Q: The target is a phage head closure protein from Clostridium.

Target sequence: MAFEVKIGELRHPIYFGKITKVKEDGFIVAKEFVSEFTSRAKIKHLYGKEFWEAKSMQKEKTIKFIIRYDSRITYDYKISFNNTIYEIDDINNIDELNKWLEIKANVLIGDM

Starting binder: QLLTDEELEDFFRRMEAKFRYLFRRQGSGPEREIILDPEIVDEQEDDNISEGVKERLREVIRELREVVRNPGDLERERRELYRRFYYRNRNQ

Here is the predicted structure of the unmutated complex.
């Protein structure tokens, strides 16, 4: 059975951006996330073996984002979703068809 | 390396001014976010920064974070933060 995603399931806007350090008088005092582009995503939670592996690494809030293929996305980007900044663990081009990406991401900065 | 009370007060005022513009834009959502996490103080590039200075920086960051989370009280909180750091540093 081929992987399929209905367009209506991509309900959540997510933001791809980068984090820079903010300095004042030579001191690092904050971080800033600045979005470069956005996409609509379906949210998937981990389960089974994958969930327990993530939990054993204290990454139990890791989730997956399903989006349309987008060649701009690299591992350098962070994802902002639901007041949380995620770092990308894996970018899976499903069946190498350039149609759907499954992005596994763990929490980098929680609940802003 | 050591901050005087006047230098710390001036540093705080500059930080507040820098973030005041960003406070006004907080309604733009996730497109631009300032992260005020006290633990970032441990990421300094200069190894000569004393733990005392680091703890003062953490406290400033914590207080600014509270001001951002309660924007309706921004002006009053700004005055309280300024007064608190000024008098505390003179007594230490």
């Amino acid at each position: 059975m081929a992987f399929e995603v209905k367009i209506g399931e991509l309900r959540h806007p997510i933001y791809f951006g980068k984090i820079t350090k903010v300095k004042e008088d030579g001191f690092i005092v904050a971080k800033e996330f600045v979005s470069e582009f956005t996409s609509r995503a379906k949210i998937k939670h981990l389960y089974g073996k994958e969930f327990w592996e993530a939990k054993s690494m204290q990454k139990e809030k890791t989730i997956k984002f399903i989006i349309r293929y987008d060649s701009r996305i690299t591992y350098d980007y962070k994802i902002s979703f639901n007041n949380t900044i995620y770092e990308i663990d894996d970018i899976n081009n499903i069946d190498e068809l350039n149609k759907w990406l499954e992005i596994k991401a763990n929490v980098l900065i929680g609940d802003m | 390396q050591l901050l005087t009370d006047e230098e710390l007060e001036d540093f705080f005022r500059r930080m507040e001014a820098k973030f005041r513009y960003l406070f006004r834009r907080q309604g733009s959502g996730p497109e631009r976010e300032i992260i005020l996490d006290p633990e970032i103080v441990d990421e300094q590039e200069d190894d000569n920064i004393s733990e005392g200075v680091k703890e003062r920086l953490r406290e400033v960051i914590r207080e600014l974070r509270e001001v951002v989370r309660n924007p309706g009280d921004l002006e009053r909180e700004r005055r309280e933060l300024y007064r608190r750091f000024y008098y505390r540093n003179r007594n230490q």

A: All structures and binding effects discussed here come from prediction, not from measurement.

Q: What does E33Y do in the binder's first strand?

A: It leaves predicted binding about the same. Like glutamate, tyrosine pairs backbone to backbone with target F33, touches M112 and hydrogen-bonds to S80. It also reaches target I85, to no evident benefit. The starting design remains the incumbent.

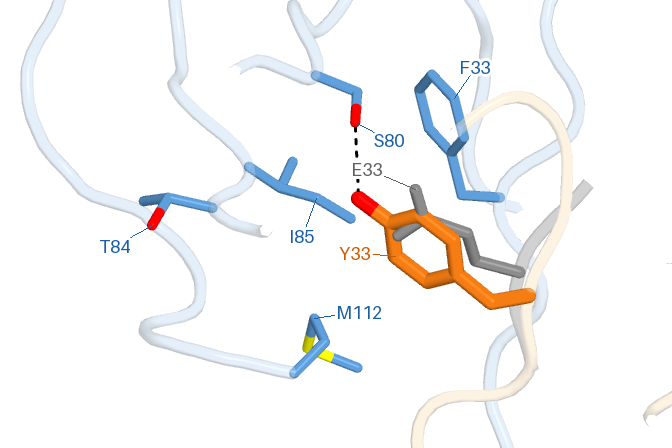
E33Y is shown near target F33, S80, I85 and M112, with the old side chain gray, the new one orange and target residues blue. Dashes in these pictures mark polar contacts in a single prediction; the discussion ignores those that don't recur across predictions.

Q: What about I40F in the second helix, with E45Q in the following loop?

A: Predicted binding hardly moves, so neither is kept. Phenylalanine still meets target I28, A30 and K31 but loses V29, while glutamine gives up I28 and a salt bridge to target K23. New contacts from the binder's first helix may compensate.

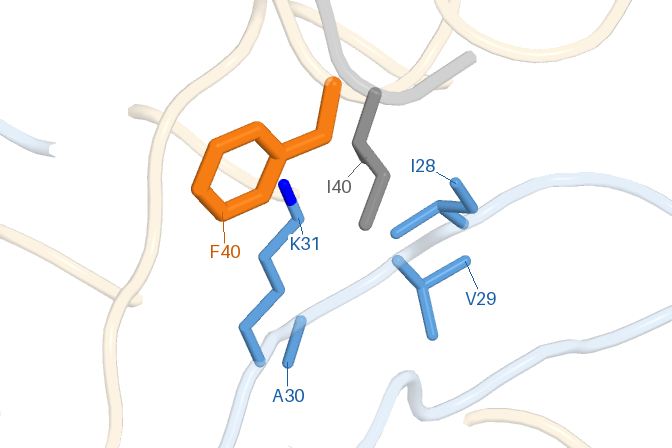
I40F is shown with target I28, V29, A30 and K31.

Q: And R32Y with E33L, both in the first strand?

A: The pair is predicted to boost binding and becomes the incumbent. Tyrosine trades a salt bridge with target E32 for a hydrogen bond and adds contact with V34. Leucine keeps the backbone pairing, drops target S80 and M112, and reaches I85. More nonpolar contact along the paired strands may help, but this variant cannot divide the credit.

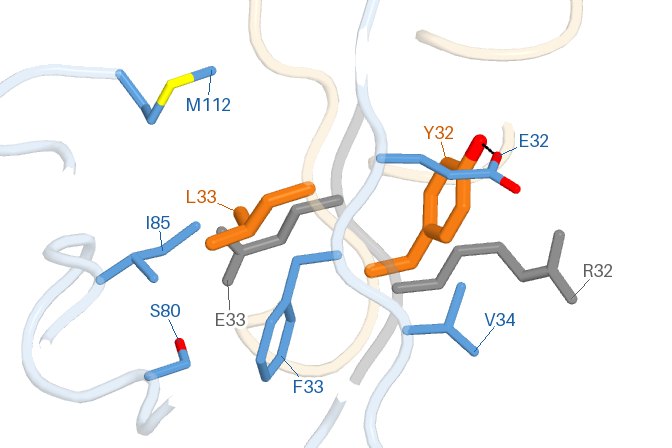
R32Y and E33L are shown with target E32, F33, V34, S80, I85 and M112.

Q: How do E31D and L36E fare, in the loops flanking that strand?

A: They are predicted to diminish binding sharply and are dropped. The shorter aspartate keeps target Y15 and the backbone bond to S35, but otherwise loses touch with S35. Binder L36 only grazed target A30, and glutamate finds no lasting partner. Binder E43 also loses its salt bridge to target K21. Either substitution could be responsible.

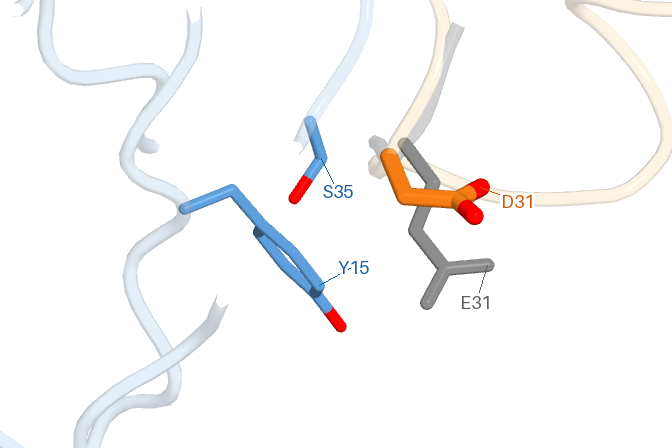
E31D is shown with target Y15 and S35.

Q: What happens with L57N in the third helix?

A: Predicted binding falls steeply, and the incumbent stays. Leucine rests against target F27, whereas the variant cannot be placed reliably on the target. Polar asparagine may spoil a hydrophobic patch or the binder's own fold, but without a trustworthy structure that is conjecture.

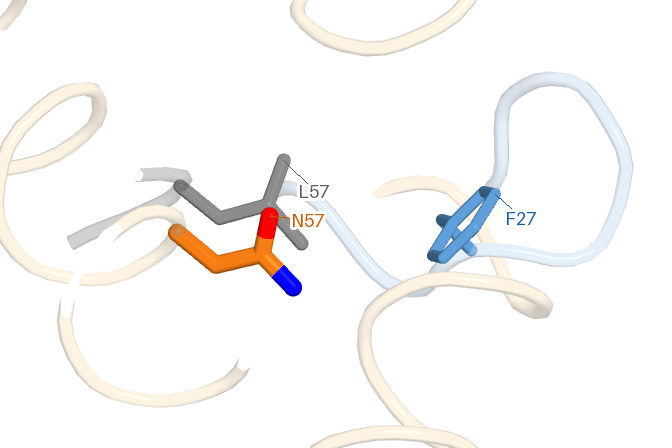
L57N is shown near target F27, with the variant laid onto the earlier design's pose.

Q: What does E31F do?

A: It is predicted to diminish binding and is set aside. Phenylalanine touches target Y15 and S35 and keeps the backbone hydrogen bond, just as glutamate does, so the contacts do not explain the loss.

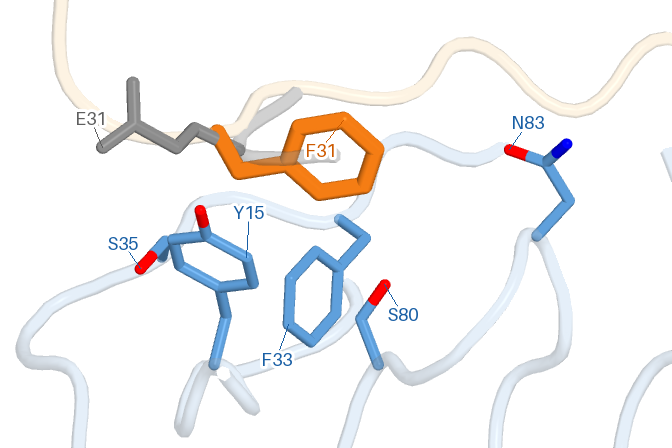
E31F is shown with target Y15, F33, S35, S80 and N83.

Q: How about K18E in the first helix?

A: This substitution is predicted to diminish binding, so it is not kept. Lysine forms a salt bridge with target E24 and a hydrogen bond to the backbone of K23. Glutamate loses both and puts a negative charge beside E24, which probably repels it. Binder F11 also loses target E24 and F27.

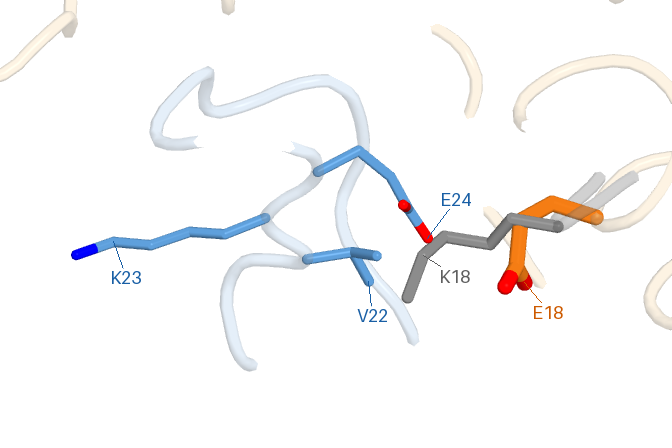
K18E is shown with target V22, K23 and E24.

Q: And K18L?

A: Leucine is predicted to boost binding, and this variant becomes the incumbent. It also gives up lysine's polar bonds, but lies against target V29, and the binder settles in a different position. Binder R13 and R14 now meet target F27, and binder A17 meets E24, while binder F11 loses E24, D25 and F27. The salt bridge thus seems dispensable when a nonpolar contact replaces it without adding repulsion.

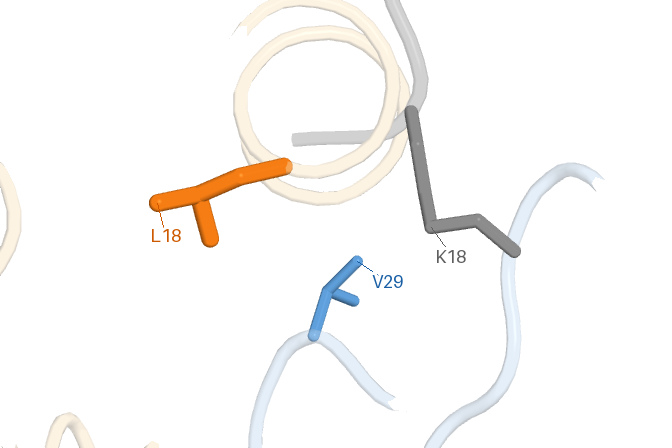
K18L is shown with target V29, with the old binder laid onto the new pose.

Q: What does R69Y do in the third helix?

A: It makes no clear difference to predicted binding and is not adopted. Arginine only brushes target D111 and M112, and tyrosine makes no lasting contact, so little seems at stake.

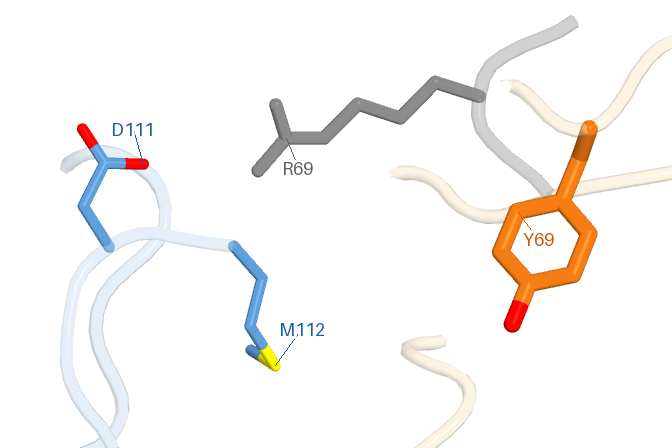
R69Y is shown with target D111 and M112.

Q: What about Y32R, with E77A in the fourth helix?

A: Predicted binding holds level, and the incumbent stands. Arginine keeps tyrosine's contacts with target E32 and V34, restoring a salt bridge in place of the hydrogen bond. Binder position 77 engages the target with neither residue.

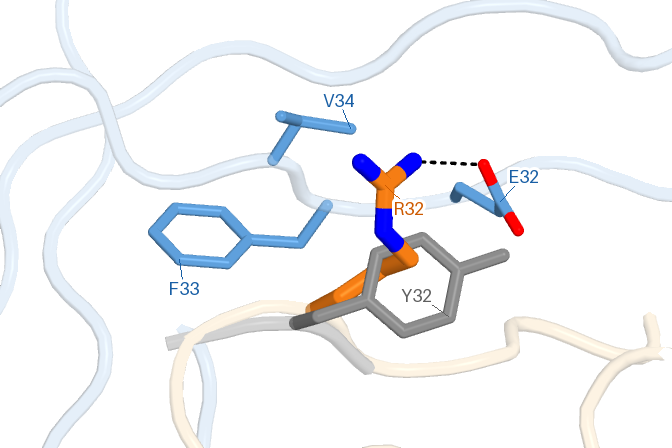
Y32R is shown with target E32, F33 and V34.

Q: How does Y21R in the first helix fare with E31K?

A: The combination is predicted to diminish binding greatly and is discarded. Binder Y21 lies across target V22, E24, V29 and A30 and hydrogen-bonds to E32, whereas arginine offers only a salt bridge to E24. Lysine at binder position 31 retains target Y15 and S35. Losing the ring's broad contact is a plausible cause, but E31F already cost predicted binding with its contacts intact, so E31K may contribute.

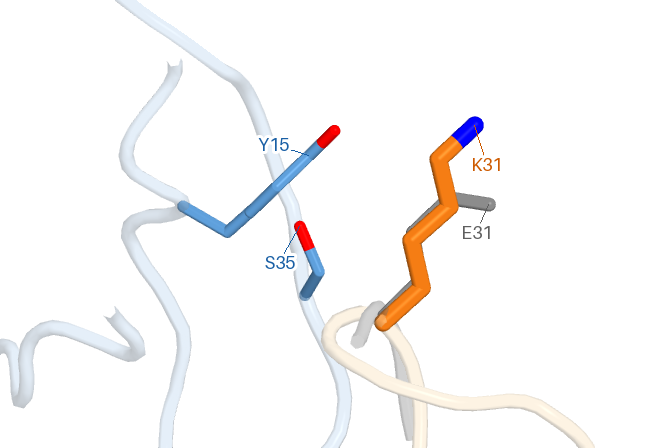
E31K is shown with target Y15 and S35.

Q: And E9R in the first helix, with Y82R in the fourth?

A: Predicted binding is essentially unchanged, and neither carries forward. Neither position holds onto the target before or after, so the new positive charges apparently have no partner.

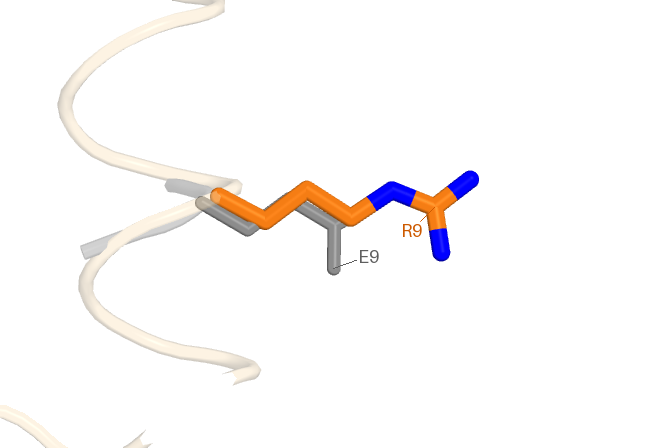
E9R is shown, with no target residue close enough to draw.

Q: What does E77A do alone?

A: It is neutral for predicted binding and is not kept. Neither side chain engages the target. This suggests Y32R was also neutral, so L33 may matter more than Y32 in the earlier gain, although E33L is never tested alone.

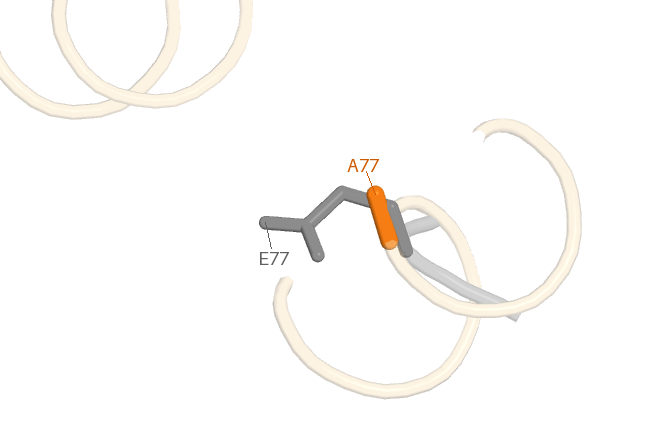
E77A is shown, with no target residue near enough to draw.

Q: What about R24Q in the first helix?

A: Predicted binding stays much the same, as does the incumbent. Arginine's salt bridge with target E24 dwindles to a faint touch from glutamine, so this charge pair seems to add little.

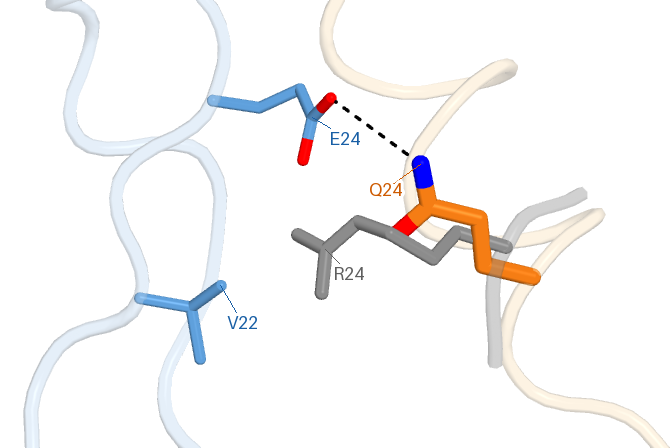
R24Q is shown with target V22 and E24.

Q: How does L33N do with E43I, in the loop after the second helix?

A: Together they are predicted to diminish binding, and both are dropped. Asparagine keeps target F33 and M112, which leucine touches in the incumbent, and adds I85 and a hydrogen bond to S80. However, binder Y32 loses target E32. Isoleucine replaces salt bridges to target K21 and K31 with simple contact to K21. Either the more polar strand or the lost charge pairs could account for the result.

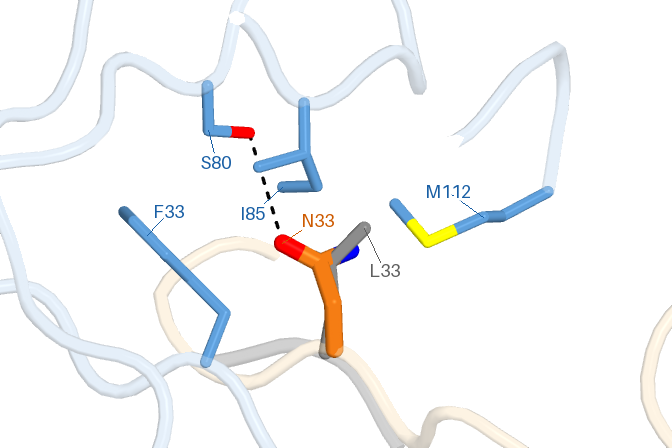
L33N is shown with target F33, S80, I85 and M112.

Q: And E16D in the first helix?

A: No real change in binding is predicted, so E16 stays. The side chain shortens and keeps its charge, with no persistent target contact in either form.

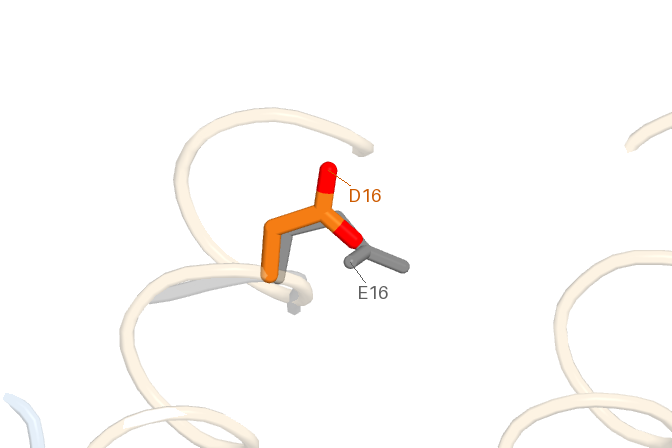
E16D is shown, with no target residue within drawing range.

Q: What does E9R do alone?

A: It leaves predicted binding where it was and is not adopted. Neither glutamate nor arginine engages the target here, which fits the result alongside Y82R.

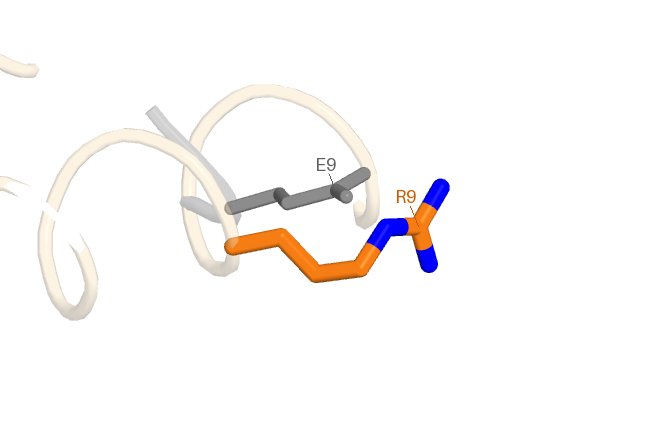
E9R is shown, with no target residue close enough to appear.

Q: Which design is best overall?

A: The incumbent, carrying K18L, R32Y and E33L. It is predicted to bind far better than the starting design, and its interface is modelled with confidence.

Final binder: QLLTDEELEDFFRRMEALFRYLFRRQGSGPEYLIILDPEIVDEQEDDNISEGVKERLREVIRELREVVRNPGDLERERRELYRRFYYRNRNQ

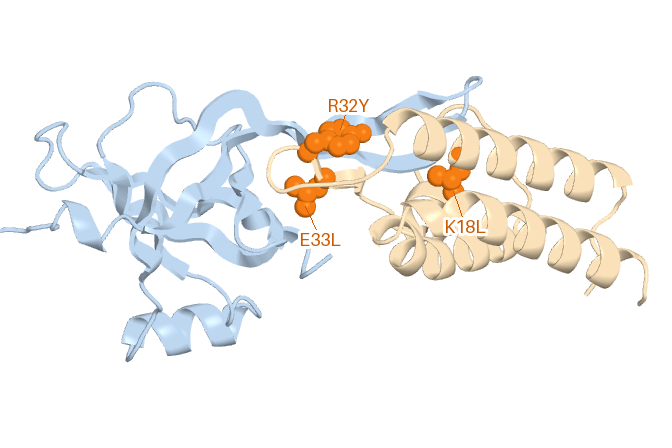
The final complex is shown with the target pale blue, the binder pale orange and the side chains that differ from the start as orange spheres.

Q: What does this target want from a binder?

A: The predictions favor backbone pairing of binder positions 31, 33 and 35 with target S35, F33 and K31, supported by nonpolar side chains. Leucine suits binder position 33, and I35 sits among target I19, I85 and I109. Binder position 32 accepts tyrosine or arginine against target E32 and V34. Position 31 does best as glutamate, for reasons the contacts leave unclear.

They also favor covering the target's V22 to A30 stretch with leucine at binder position 18, the Y21 ring, and isoleucine or phenylalanine at 40. Binder E43, paired with target K21 and K31, seems worth keeping, though it and Y21 are only ever changed alongside other residues.

The predictions argue against an acid at binder position 18, beside target E24, and against asparagine in place of L57. The substitutions tried at binder positions 9, 16, 24, 69, 77 and 82 offer no predicted gain.